# Side-chain changes in a minibinder against a Eubacteriales endonuclease

The target, an endonuclease from Eubacteriales (possibly one domain of it): MPTVYLLYCADGSYYTGWTSNLEKRLKVHQSGRGARYTRSRLPVRLAYAEAVSDKSAALKREYQIRRLSHQQKAAMAATYHE

The starting binder, 88 residues long: MKIEYKILLKKLEVLVDKLERYFVKFGREKEIKKIRKFVKKGKFDNIFFNIFKLLLEHQEAGNYSEEADDLEDKIIALLNEYNRIESQ

In silico complex, binder last:
Amino acid sequence: MPTVYLLYCADGSYYTGWTSNLEKRLKVHQSGRGARYTRSRLPVRLAYAEAVSDKSAALKREYQIRRLSHQQKAAMAATYHE
Amino acid sequence: MKIEYKILLKKLEVLVDKLERYFVKFGREKEIKKIRKFVKKGKFDNIFFNIFKLLLEHQEAGNYSEEADDLEDKIIALLNEYNRIESQ
């Protein structure tokens, strides 16, 4: 199931992405083999995750989240369990 | 148009030139032309959405490189700049 997610980075910023396998993708980021953004801001932790129906929905939702302010992303993270 | 938006569009033109040089060997000219049209019109959301889409499709095809990672880092930085301008 495509999943859109936020990571909370060491510099206090959020990274937005999507994946077909969240558990695997988290390990890639946390090991320093993920995106350049997260590799330079380790450690990272999962702050938010949302399953979506398909790739098209994931692309649209990922972009919507990238447009949010830091405060809005923090609010999303505050509603997230796990 | 605010001067900050004009400066941002010039930075996006430079990034699109870099995207074009990188993507020529992957046959993505149609997508690059579409993005350039949005840059000329100042359609920021369309520019950003389509650049992220292009980079994601590249990754899904298994085409990993430090240059593609650098392009992603650059577009994230420009989107952060856009978000800041919009919040003023």

The site on the target combines a helical stretch bearing Leu59, Lys60, Glu62, Tyr63, Arg66 and Arg67, strand residues Tyr15 and Trp18, and a patch around Arg36, Tyr37 and Arg39. It is rich in positive charge and aromatic rings, and the binder meets it mainly with helices 3 and 4. Every structure and outcome here is computed, not measured.

Each design makes one change to the binder and is compared with the best design so far, initially the starting sequence.

Design 1. Asp45Trp replaces a helix 3 residue that lies against the target's Tyr63, hydrogen-bonds to it and forms a salt bridge with Arg67. Predicted binding drops sharply. No reliable pose emerges, so the new contacts are unknown. A bulky, neutral indole cannot pair with arginine as a carboxylate does, which may explain the loss.

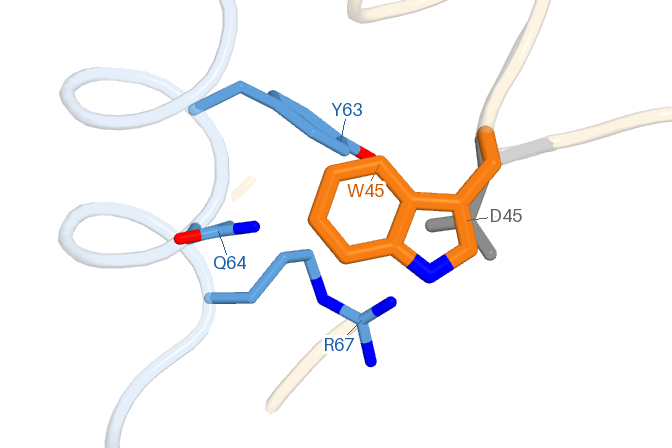
Asp45Trp, laid onto the earlier pose near the target's Tyr63, Gln64 and Arg67, with the old side chain gray, the new one orange and target residues blue. These views use one predicted model apiece and draw its polar contacts as dashes; the text counts only contacts that most of the models share.

Design 2. Phe49Tyr adds a hydroxyl to a helix 3 ring that rests on the target's Leu59, Lys60 and Tyr63. Predicted affinity decreases relative to the best design so far. Tyrosine touches the same residues, so the contacts do not explain the result. Perhaps the hydroxyl is partly shielded from water without finding a partner.

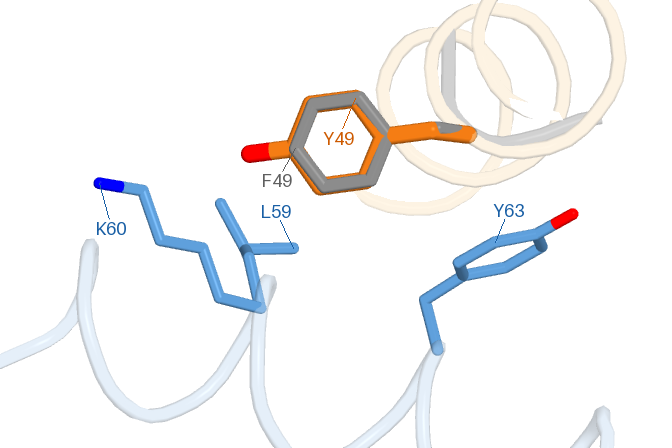
Phe49Tyr beside the target's Leu59, Lys60 and Tyr63.

Design 3. Glu66Asp shortens a helix 4 side chain that forms a salt bridge with the target's Arg39. The change makes modelled binding weaker. Aspartate only grazes Arg36 and Arg39. The charge is the same, so the likely problem is reach: with one methylene fewer, the carboxylate falls short of its partner.

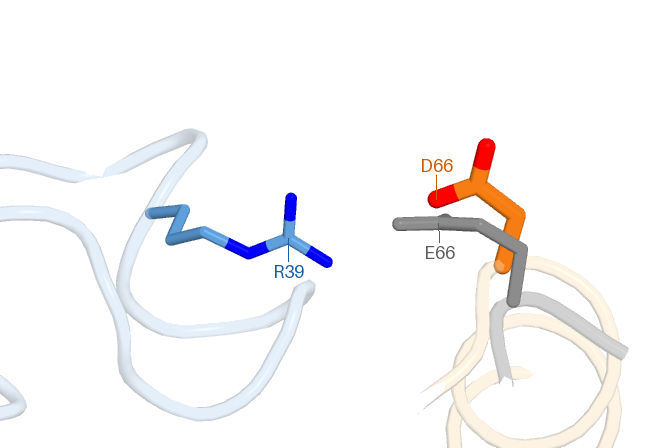
Glu66Asp with the target's Arg39.

Design 4. Phe48Glu puts an acid in place of a helix 3 ring that leans on the target's Tyr63. The resulting binder is predicted to hold far more loosely than the best design so far. The model cannot place it with confidence. Even with target arginines nearby, negative charge seems a poor substitute for aromatic packing here.

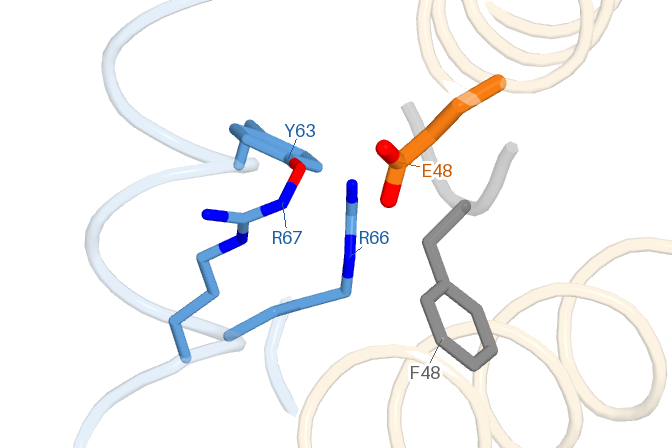
Phe48Glu near the target's Tyr63, Arg66 and Arg67.

Design 5. Tyr82Phe removes the hydroxyl from a helix 4 ring lying against the target's Arg67. In the prediction, the complex seems about as tightly bound. Phenylalanine keeps that contact, suggesting that the ring is what serves here. Elsewhere, the binder's Glu66 gains a backbone hydrogen bond with the target's Arg36, to no clear benefit. Tyr82 stays.

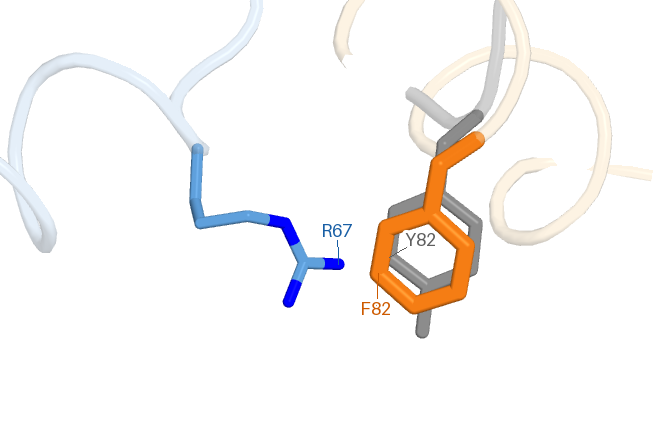
Tyr82Phe beside the target's Arg67.

Design 6. Phe52Asn swaps a helix 3 ring, packed against the target's Arg66, for a small amide. Computed binding falls. Asparagine hydrogen-bonds to the target's Glu62 and Arg66, and the binder's Glu72 gains a salt bridge to Arg66. These polar contacts apparently do not repay the lost ring, perhaps because such groups must give up bonds to water to make them.

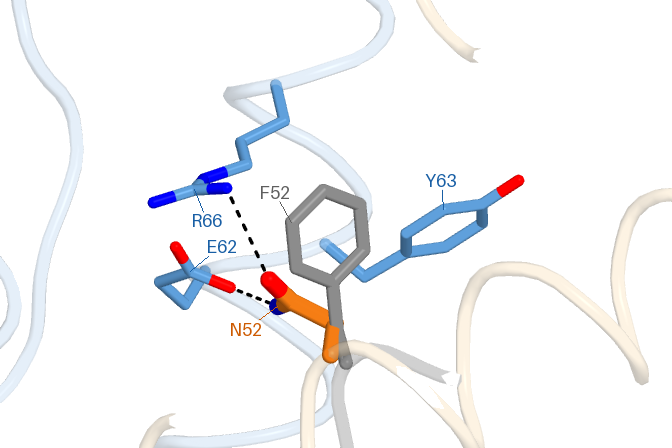
Phe52Asn among the target's Glu62, Tyr63 and Arg66.

Design 7. Glu86Tyr alters a residue near the end of helix 4 that only brushes the target's Arg67. Expected affinity is lower than for the best design so far. Tyrosine makes no closer contact. Farther back along the helix, binder Glu66 loses its salt bridge to Arg39, Glu72 its hydrogen bond to Tyr15, and Asp73 its packing on Arg36. The helix may sit differently, though the local contacts do not show why.

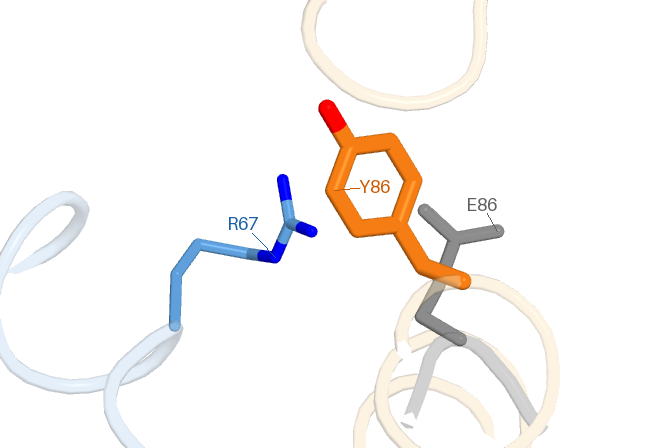
Glu86Tyr near the target's Arg67.

Design 8. Phe48Gln offers a neutral amide in place of the ring that meets the target's Tyr63. It makes predicted binding much weaker, and no dependable pose results. Since glutamine fares as poorly as glutamate, charge alone is an unlikely explanation. Both remove a large hydrophobic ring, which may support the binder's own fold as well as the interface.

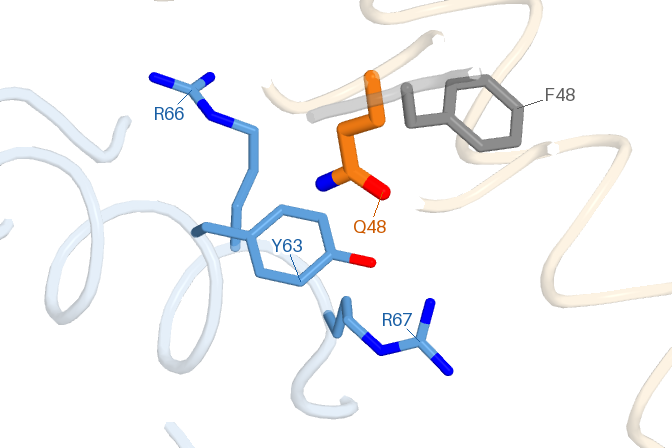
Phe48Gln near the target's Tyr63, Arg66 and Arg67.

Design 9. Ile76Arg puts a long, positive side chain on helix 4, where isoleucine touches the target's Tyr37. This binder is modelled as a far looser partner than the best design so far. Arginine reaches Tyr15 as well as Tyr37, but brings its charge close to the target's Arg66. Binder Glu60, Glu66 and Glu72 lose their respective contacts with Trp18, Arg39 and Tyr15. Repulsion and extra length plausibly unsettle the surrounding interface.

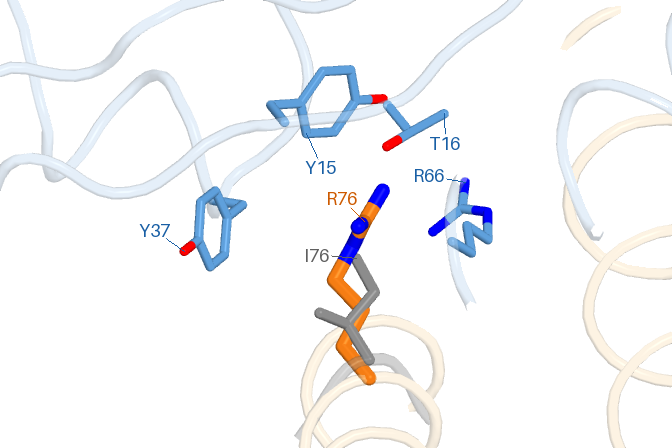
Ile76Arg among the target's Tyr15, Thr16, Tyr37 and Arg66.

Design 10. Lys53Trp replaces a helix 3 lysine that lies along the target's Leu59. The computed complex seems much more loosely bound. Tryptophan touches both Ser56 and Leu59 of the target, while the binder's Asp73 loses contact with Arg36. That hardly accounts for so large a drop, although a rigid indole may fit less easily than a flexible lysine.

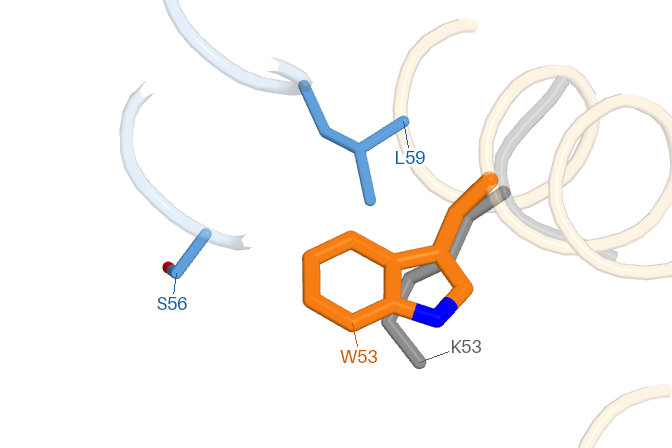
Lys53Trp beside the target's Ser56 and Leu59.

Design 11. Asp69Thr removes a helix 4 acid that rests on the target's Arg36 and forms a salt bridge with Arg39. Predicted binding rises. Threonine packs against Ala35 as well as Arg36 and hydrogen-bonds to Arg39. The binder's Glu72 and Ile76 now pack on Tyr15, and Glu72 pairs with Arg66. A small, branched, neutral side chain probably lets the helix settle more snugly, while neighbouring acids still serve the arginines. Thr69 is carried forward in the new best design so far.

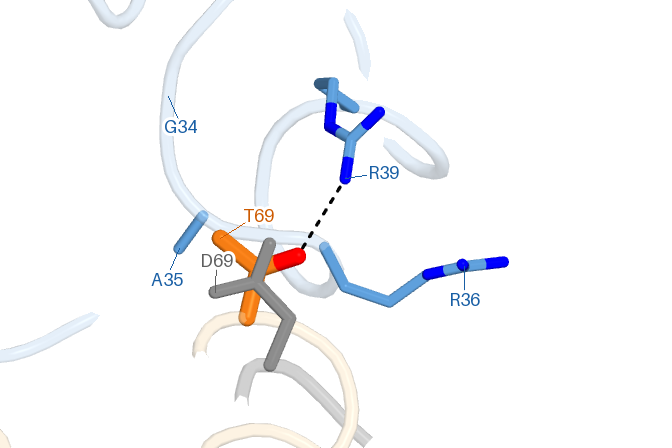
Asp69Thr with the target's Gly34, Ala35, Arg36 and Arg39.

Design 12. Tyr64Lys changes a binder loop residue that, in the best design so far, lies on the target's Arg33 and Gly34 and hydrogen-bonds to their backbone. Modelled affinity decreases steeply. Lysine scarcely reaches Val28 and Arg33. Binder Phe52 gains contact with Tyr63, but Lys53 leaves Leu59 and Glu57 loses its packing and salt bridge with Lys55. The tyrosine probably anchors the loop, a role ill suited to a positive side chain among target arginines.

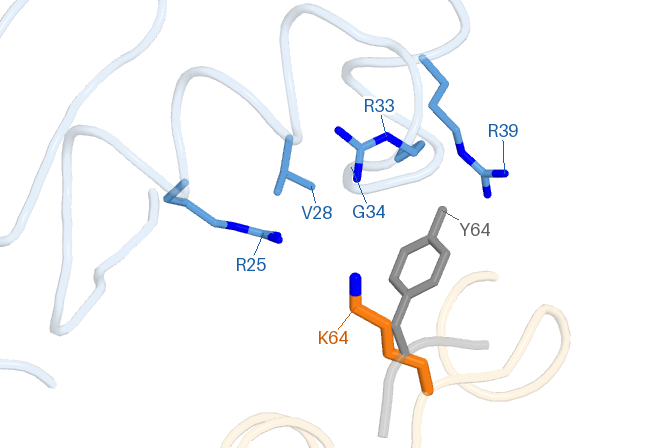
Tyr64Lys near the target's Arg25, Val28, Arg33, Gly34 and Arg39.

Design 13. Asp45Phe places a benzene ring where aspartate engages the target's Tyr63 and Arg67. The change makes computed binding far weaker, and the binder's placement is uncertain. Phenylalanine, like tryptophan, adds bulk and cannot reproduce the carboxylate's hydrogen bond and salt bridge. These two variants cannot tell us whether size or lost polarity matters more.

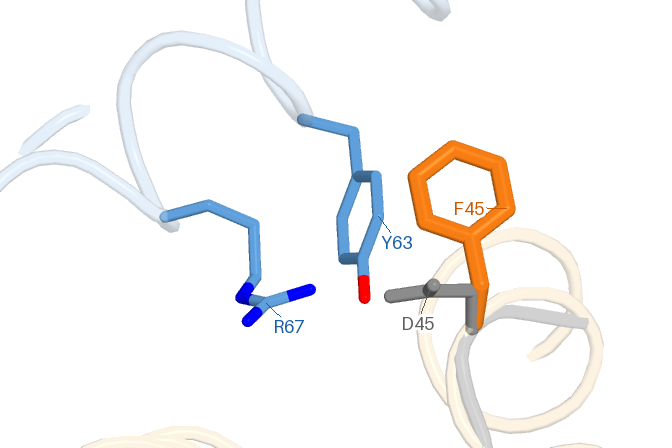
Asp45Phe, laid onto the earlier pose near the target's Tyr63 and Arg67.

Design 14. Asp70Glu lengthens a helix 4 acid paired with the target's Arg36. The result is predicted to bind about as tightly as the best design so far. Glutamate keeps the salt bridge and also packs on Arg36, while the binder's Glu72 loses its bridge to Arg66. Unlike position 66, this position seems to reach its arginine at either length. Asp70 stays.

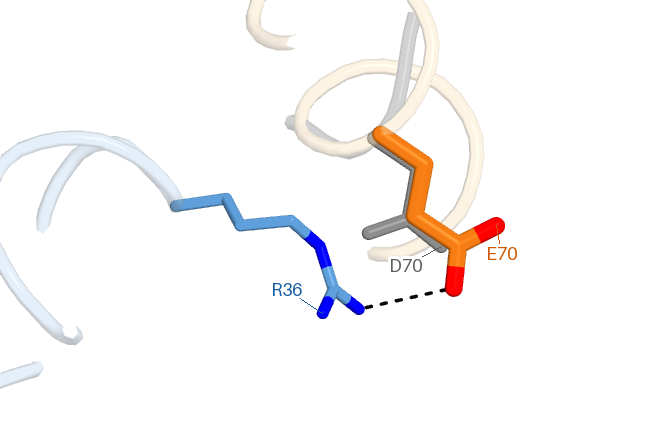
Asp70Glu with the target's Arg36.

Design 15. Tyr82Phe, now alongside Thr69, again trims the ring that sits on the target's Arg67. The modelled complex seems just about as tightly bound. Phenylalanine preserves the packing, consistent with a hydroxyl that contributes little. The change is not kept.

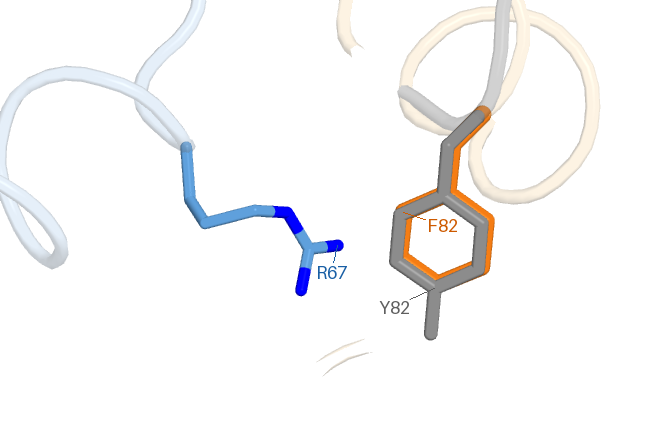
Tyr82Phe against the target's Arg67.

Design 16. Thr69Val exchanges a hydroxyl for a methyl on the residue that touches the target's Ala35 and Arg36 and hydrogen-bonds to Arg39. Predicted binding stays roughly level. Valine keeps the packing without the hydrogen bond, and the binder's Glu72 loses its packing on Tyr15 and its bridge to Arg66. Because valine and threonine share a shape, the earlier gain probably comes from that compact branching or from removing the charge, more than from the hydrogen bond. Thr69 stays.

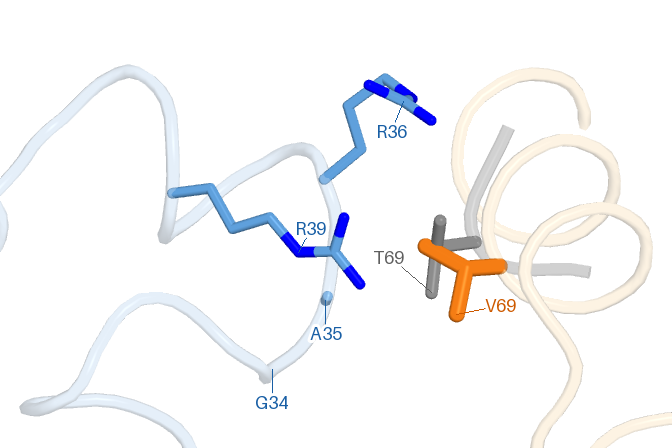
Thr69Val with the target's Gly34, Ala35, Arg36 and Arg39.

Design 17. Phe49Asn shrinks the ring that spans the target's Leu59, Lys60 and Tyr63 to a short amide. Expected affinity falls far below that of the best design so far. Asparagine touches only Tyr63, while binder Leu56 loses contact with Leu59 and Glu72 its bridge to Arg66. Taken with the tyrosine variant, this suggests that position 49 needs a broad, wholly nonpolar side chain.

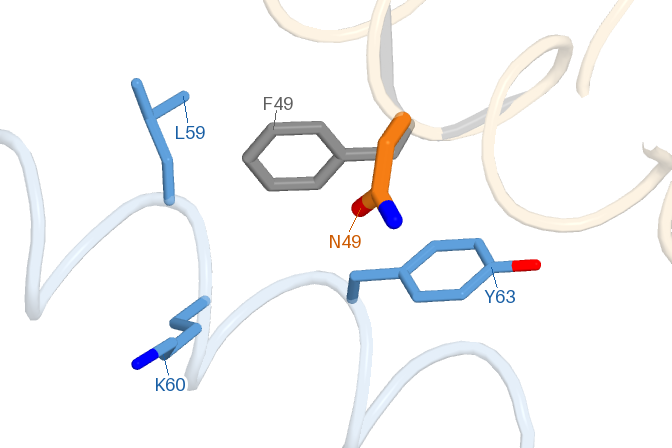
Phe49Asn beside the target's Leu59, Lys60 and Tyr63.

Design 18. Leu56Met unbranches a helix 3 side chain that contacts the target's Trp18 and Leu59. It makes predicted binding stronger. Methionine packs only on Trp18, binder Glu57 loses its packing and salt bridge with Lys55, and Glu72 no longer pairs with Arg66. These losses do not explain a gain. Possibly the flexible chain and polarizable sulfur fit the indole better. Met56 joins Thr69 in the new best design so far.

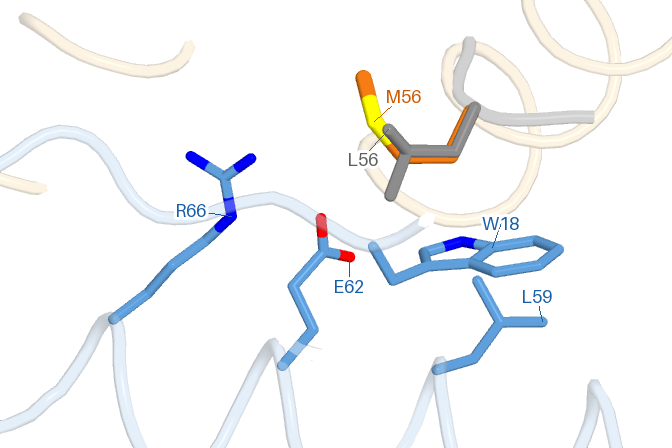
Leu56Met among the target's Trp18, Leu59, Glu62 and Arg66.

Design 19. Tyr82Phe, this time with both Met56 and Thr69, removes the hydroxyl from the ring facing the target's Arg67. This binder is computed to hold about as tightly as the best design so far. The ring still rests on Arg67, so either aromatic residue appears adequate. Tyr82 stays.

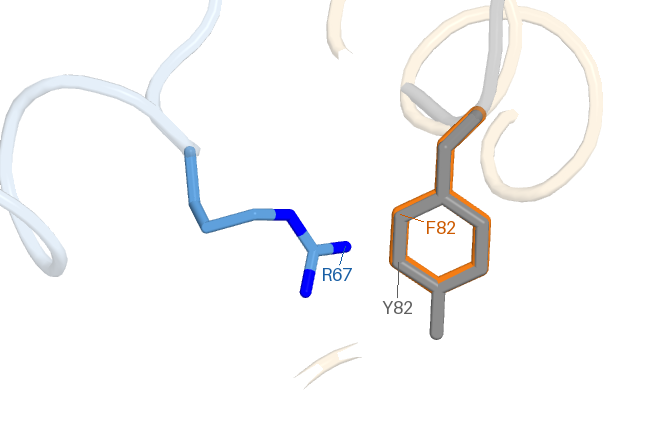
Tyr82Phe next to the target's Arg67.

The best design overall is design 18, which carries Leu56Met/Asp69Thr. It is predicted to bind far better than the starting binder, and its interface is modelled with confidence.

Its sequence: MKIEYKILLKKLEVLVDKLERYFVKFGREKEIKKIRKFVKKGKFDNIFFNIFKLLMEHQEAGNYSEEATDLEDKIIALLNEYNRIESQ

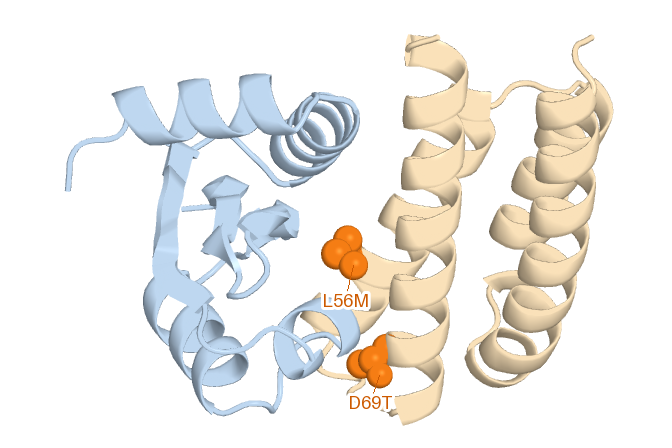
The whole final complex, with the target pale blue, the binder pale orange and the side chains that differ from the start as orange spheres.

Against this target, the predictions favor a binder whose helix 3 presents nonpolar side chains beside a short acid. That means phenylalanines at 48 and 49 against the target's Tyr63, with Phe49 also covering Leu59 and Lys60, another at 52 against Arg66, and methionine at 56 on Trp18. Aspartate at 45 pairs with Tyr63 and Arg67, and lysine is preferred to tryptophan at 53. In the loop, tyrosine is preferred to lysine at 64, although its contacts are not evident in the final model.

On helix 4, the predictions favor acids that can reach the target's Arg36 and Arg39: glutamate at 66, and either aspartate or glutamate at 70. Between them, position 69 does best with a small, neutral, branched residue, threonine or valine. Isoleucine at 76 suits the target's Tyr15 and Tyr37, and either tyrosine or phenylalanine at 82 suits Arg67. Binder Glu72, Leu79 and Asn83 also contact the target, but their preferences are untested.

The predictions argue against polar replacements for the helix 3 phenylalanines, bulky rings at 45 or 53, tyrosine in place of Glu86, a shorter acid at 66, and positive charge at 64 or 76. Even on this arginine-rich surface, an added salt bridge or hydrogen bond does not ensure stronger modelled binding, and how well a side chain fits often seems to matter more.